The target is the ricin B-type lectin domain of Drosophila melanogaster N-acetylgalactosaminyltransferase 6: AMGALQNVGNQNLCLDTLGRKKHNKMGMYACADNIKTPQRTQFWELSWKRDLRLRRKKECLDVQIWDANAPVWLWDCHSQGGNQYWYYDYRHKQLKHGTEGRRCLELLPFSQEVVANKCDTDNRFQQWNFG

The starting binder is a nanobody (VHH): EVQLVESGGRLVRTGGSLRLSCAASGDVSSYAIMGWFRQAPGKEREVVAEIARSPRYRWHADFVKGRFTISRDNAKNTVYLQMNSLKPEDTAVYYCAAVDYESRKTYKIHWGQGTQVTVSS

Predicted starting complex, target first:
Amino acid sequence: AMGALQNVGNQNLCLDTLGRKKHNKMGMYACADNIKTPQRTQFWELSWKRDLRLRRKKECLDVQIWDANAPVWLWDCHSQGGNQYWYYDYRHKQLKHGTEGRRCLELLPFSQEVVANKCDTDNRFQQWNFG
Amino acid sequence: EVQLVESGGRLVRTGGSLRLSCAASGDVSSYAIMGWFRQAPGKEREVVAEIARSPRYRWHADFVKGRFTISRDNAKNTVYLQMNSLKPEDTAVYYCAAVDYESRKTYKIHWGQGTQVTVSS
């Protein structure tokens, strides 16, 4: 799958690097029209290696701790799963972290921080339109 | 319609503690996110803390970490802000906020009227 990750809870916002270099936290920015002018900072590919990488780059979403509200980083892709293992549950529209799928990408709506938290299928801020 | 009623703001000395409360009434979704903002004189309103429907999922701004703790009681639809080690810089009007999921495309934020916290030296 490939495209933007638009938050269902706030559909004006997409997962975005904010122009930050790798080894920095992810953010949210206004969703771009990726059909006409693909926005390099918010166009993602879920690879067959089960990592979520910025298109045309070797930079991957990474979660390094397991605490609540764990920061989500842009990191060098290592292709070894673990902290960079993601899959998209299209039924619940959740981007799940780890092989057991216990944590989900989440937008905190007031701070606009992007974090990993325990999956909750009723939390629309954990739901993402991917395409 | 959601109504938010804050209480607990008052004058305290530096180093003191306060607990703010915000009771939500009306038809607030069980999935509503609640939080606290503050606005100091001459500054823009800023987020202090937020809490998900599941009370274990809490976020605090860096300038209050270790000093303030958000919590909630879902049975009462009430959110709290425990404020410890207060500083004069914490002087502000504190606002409660709650997310309303009336639209499937967007959400609406409900605001309280605010409660004044003043920290004297």

Residues are numbered sequentially along each chain, not by an antibody scheme. All structures and effects on binding are computed, and none has been tested experimentally.

The site centers on the target segment Leu108 to Ser111 and the nearby target Phe125. Target Phe110 projects from a loop against binder Phe37, Val47, Glu50, Ala97, Val99 and Ile109, with Glu50 also hydrogen bonding to that loop. The binder's CDR2 extends toward target Ala68 and Asn69.

## Variant 1

Gly35Met + Glu50Leu + Tyr57Ser is predicted to be strongly deleterious relative to the starting design, the first parent sequence. No reliable binding mode emerges. Leucine cannot reproduce the hydrogen bonds from Glu50 to target Phe110 and Ser111, and methionine adds bulk beside Phe110. Either could be responsible, but neither is tested alone.

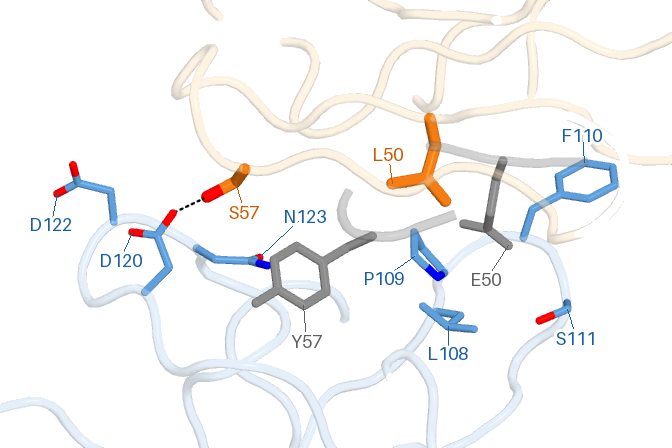
Glu50Leu and Tyr57Ser with target Leu108 to Ser111, Asp120, Asp122 and Asn123, showing old side chains in gray, new ones in orange and target residues in blue. Throughout, dashed lines are the polar contacts of just the one model drawn; the description keeps to bonds found in a majority of the models.

## Variant 2

Tyr57Ser + Val99Leu + Ile109Thr is predicted to be beneficial and becomes the parent sequence. Ser57 gives up the tyrosine's packing against target Ala68, Asn117 and Lys118. In CDR3, Leu99 still meets target Pro109, Phe110 and Phe125, and Thr109 stays against Phe110. The longer leucine may fill this hydrophobic patch better, although the three contributions cannot be separated.

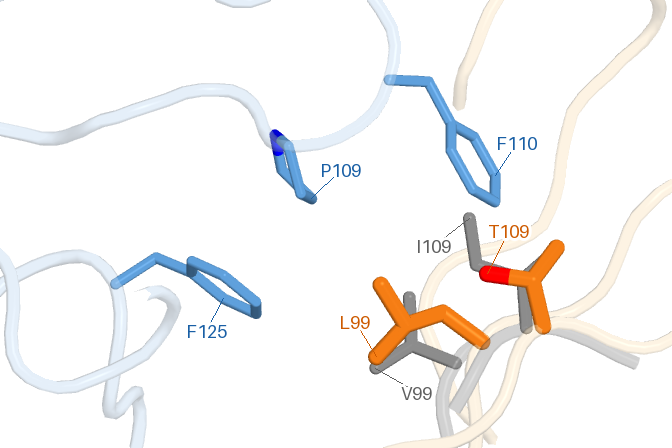
Val99Leu and Ile109Thr beside target Pro109, Phe110 and Phe125.

## Variant 3

A strongly deleterious effect is predicted for Gly35Val + Leu99Val + Tyr107Asn. The complex cannot be modeled with confidence. The changes remove a ring lying against target Gly9 and Asn10, shorten residue 99 and put a branched side chain near target Phe110. Since the starting design accommodates Val99, the other two are likelier causes.

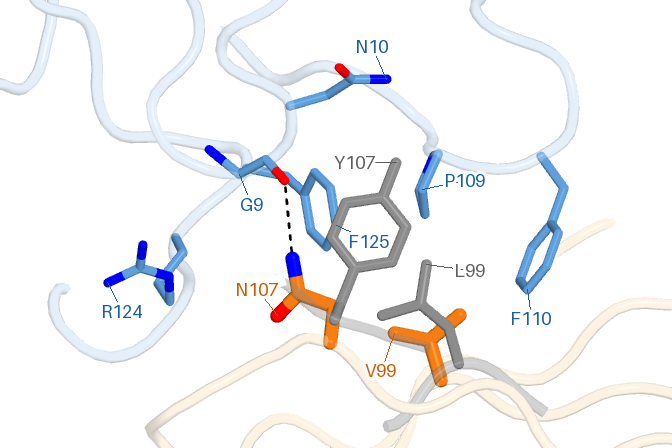
Tyr107Asn and Leu99Val with target Gly9, Asn10, Pro109, Phe110, Arg124 and Phe125.

## Variant 4

Ala98Ile is predicted to be neutral. Both residues only graze target Phe110, suggesting that this CDR3 side chain contributes little to the interface, unlike its neighbors at 97 and 99.

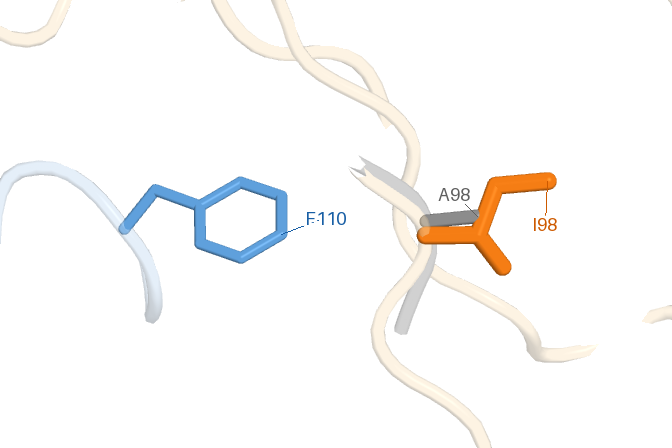
Ala98Ile near target Phe110.

## Variant 5

For Ile33Thr + Arg58Ile + Arg104Pro, the prediction is neutral. Threonine, branched like isoleucine, preserves the CDR1 contact with target Pro109 and Phe110. Binder residues 58 and 104 hydrogen bond through their backbones to target Asn69 and Arg124, respectively, which may explain why both bonds survive replacement of the side chains.

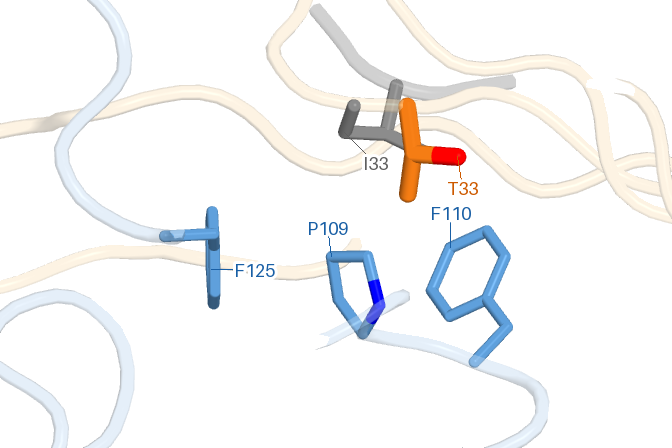
Ile33Thr beside target Pro109, Phe110 and Phe125.

## Variant 6

On its own, Arg104Pro is predicted to be neutral. The backbone bond to target Arg124 persists, consistent with proline retaining a carbonyl acceptor. The binder's arginine side chain appears dispensable in this parent sequence.

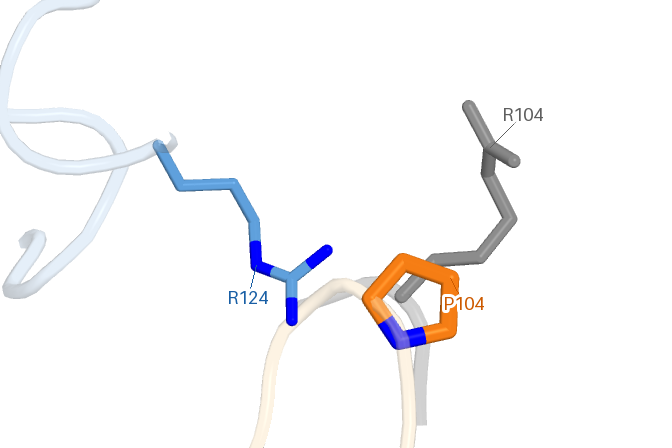
Arg104Pro with target Arg124.

## Variant 7

Ile33Ser + Tyr107Pro + Lys108Tyr has a neutral predicted effect. The small serine loses most contact with target Pro109 and Phe110, while binder residue 107 exchanges target Gly9 and Asn10 for Phe125. Binder residue 108 makes no lasting contact in either form. Losses and gains may offset each other.

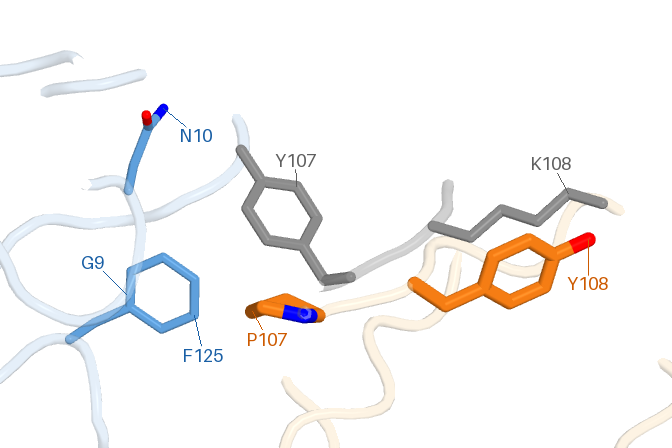
Tyr107Pro and Lys108Tyr with target Gly9, Asn10 and Phe125.

## Variant 8

Leu99Met is predicted to be neutral, leaving variant 2 as the parent sequence. Methionine keeps target Pro109 and Phe110 but loses Phe125, which binder Tyr107 now contacts. The position seems to accept more than one medium-sized hydrophobic residue.

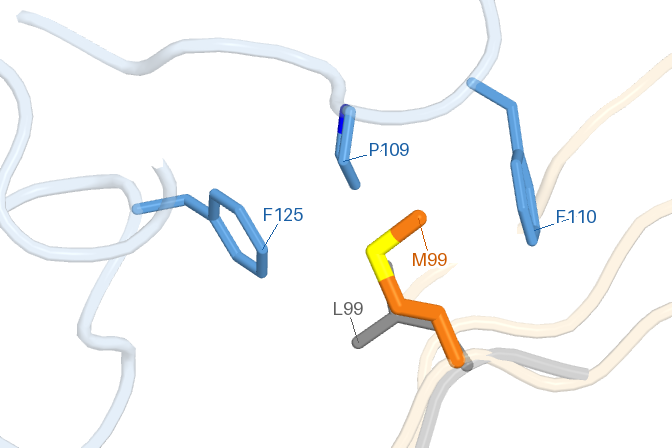
Leu99Met beside target Pro109, Phe110 and Phe125.

## Variant 9

Together, Ile33Thr + Ser57Asn + Arg58Ile are predicted to be beneficial, and all three are carried forward. Thr33 and Ile58 preserve their predecessors' contacts, and Asn57 lightly brushes target Ala68, Asn69 and Asn117. Binder Tyr107 leaves target Asn10 and gains Arg124 and Phe125. Because the changes at 33 and 58 also occur in the neutral variant 5, Asn57 may matter, but it is not isolated and its sparse contacts explain little.

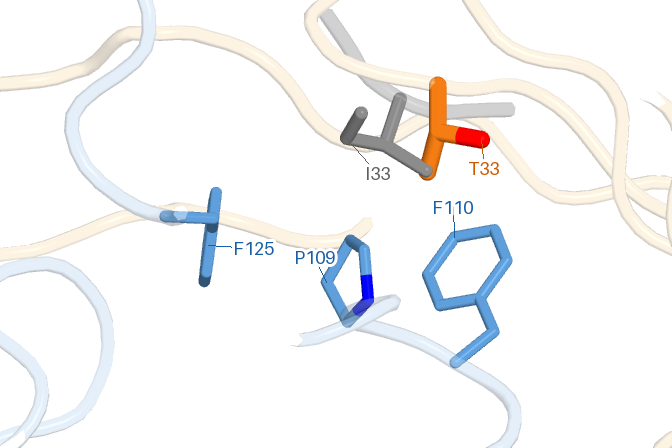
Ile33Thr with target Pro109, Phe110 and Phe125.

## Variant 10

Against the new parent sequence, Val28Thr + Arg56Asp + Arg104Pro is predicted to be neutral. Binder residue 28 lies off the interface, and Pro104 retains the bond to target Arg124. The charge reversal at 56 is probably tolerated because this CDR2 residue only skirts the site near target Ala68.

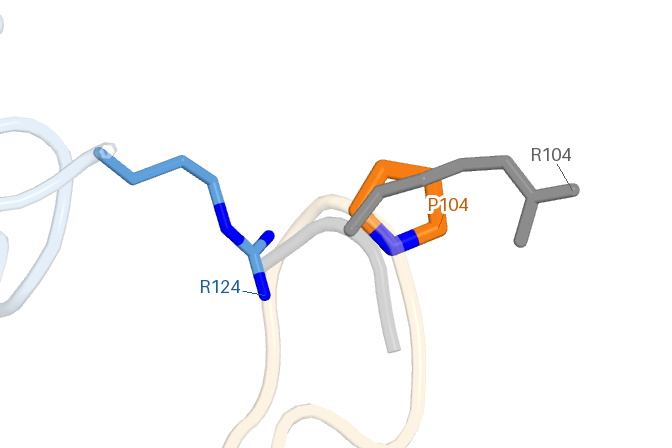
Arg104Pro beside target Arg124.

## Variant 11

Gly35Trp + Leu99Tyr + Ser103Gln is predicted to be strongly deleterious. The binder no longer has a dependable placement. Ser103 has no stable target contact to lose, whereas two large aromatic residues could crowd the space around target Phe110. Every variant replacing binder Gly35 has fared this way, though always with other changes present.

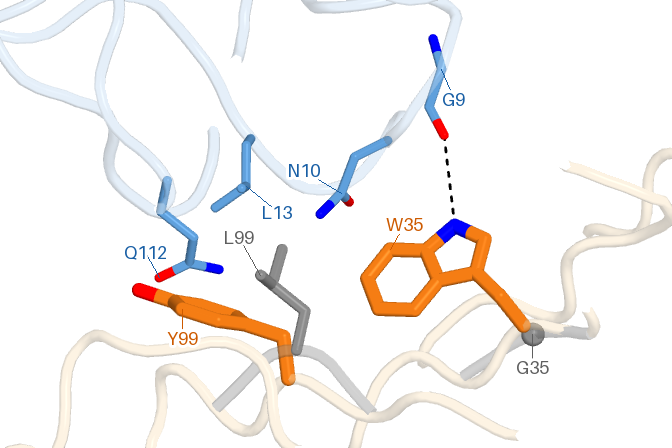
Leu99Tyr and Gly35Trp with target Gly9, Asn10, Leu13 and Gln112, the old binder superimposed on the new pose.

## Variant 12

Applied alone to variant 9, Arg104Pro is predicted to be slightly deleterious. Here the backbone bond to target Arg124 gives way to glancing contacts with target Val8, Gly9, Gln11 and Arg124. Contacts also shift elsewhere, so the cause of the small penalty is uncertain.

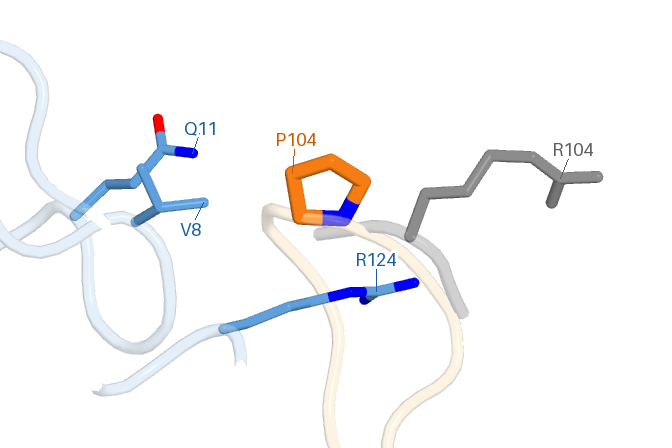
Arg104Pro with target Val8, Gln11 and Arg124.

## Variant 13

The single change Ala97Met is predicted to be strongly deleterious. Methionine still rests against target Phe110, but binder Thr33 and Leu99 both lose target Pro109. A plausible reading is that alanine leaves just enough room for the phenyl ring, and a longer side chain prevents the target loop from seating fully.

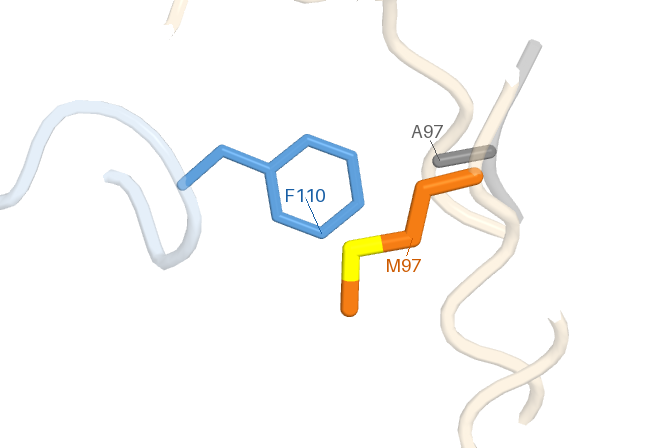
Ala97Met beside target Phe110.

## Variant 14

A slightly beneficial effect is predicted for Tyr101His, which enters the parent sequence. The CDR3 tyrosine makes marginal contact with target Asp122, Asn123 and Arg124, and the smaller histidine has no persistent partner. The contacts do not explain the gain.

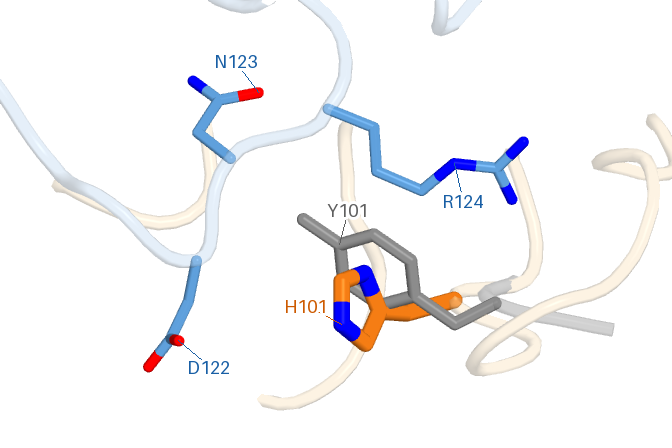
Tyr101His with target Asp122, Asn123 and Arg124.

## Variant 15

With His101 in the binder, Arg104Pro is predicted to be deleterious and is not retained. Proline makes a backbone bond to target Arg124 that this parent sequence lacks, so that bond does not track the outcomes at this position. Proline's rigidity may instead carry a cost that depends on the surrounding sequence.

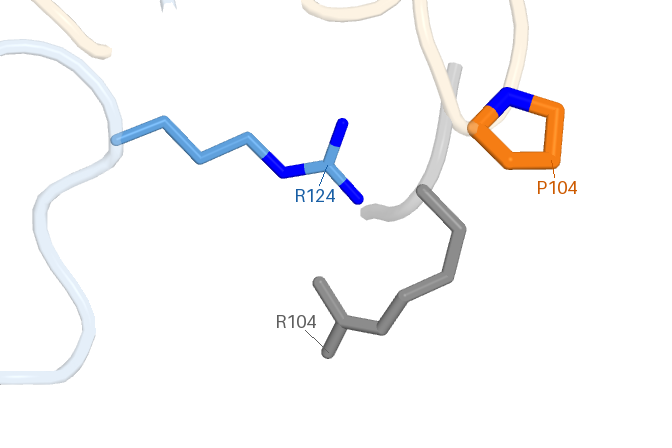
Arg104Pro near target Arg124.

## The resulting design

Variant 14 is the best overall. It carries Ile33Thr + Tyr57Asn + Arg58Ile + Val99Leu + Tyr101His + Ile109Thr and is predicted to be far better than the start, with an interface modeled at moderate confidence.

Its sequence is: EVQLVESGGRLVRTGGSLRLSCAASGDVSSYATMGWFRQAPGKEREVVAEIARSPRNIWHADFVKGRFTISRDNAKNTVYLQMNSLKPEDTAVYYCAALDHESRKTYKTHWGQGTQVTVSS

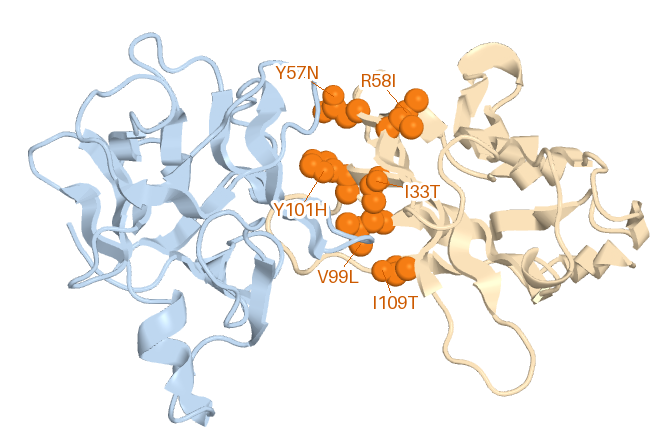
The final complex, with the target in pale blue, the binder in pale orange and side chains that differ from the start as orange spheres.

The predictions favor a binder that surrounds target Phe110 without crowding it. Binder Phe37, Val47, Ala97 and Thr109 line that space, Thr33 also covers target Pro109, and a medium-sized hydrophobic residue at 99, such as leucine, extends the patch to target Phe125. Binder Glu50 supplies hydrogen bonds to the target loop, and Trp59 lays a broad aromatic surface against target Leu108, Ser111 and Glu113. The case for Phe37, Val47 and Trp59 rests on contacts alone, as they are never varied.

The rim is more permissive. Binder residue 58 reaches target Asn69 through its backbone as either arginine or isoleucine, and the best design has smaller polar residues in place of tyrosine at 57 and 101. Binder Tyr107 covers target Gly9, Arg124 and Phe125, although proline is tolerated there in one combination.

The clearest thing to avoid is added bulk at binder position 97. Combined changes also argue against replacing Gly35, removing the Glu50 carboxylate or placing a large aromatic residue at 99. Proline at 104 offers no predicted benefit and can be deleterious, so a change tolerated in one parent sequence needs reassessment in the next.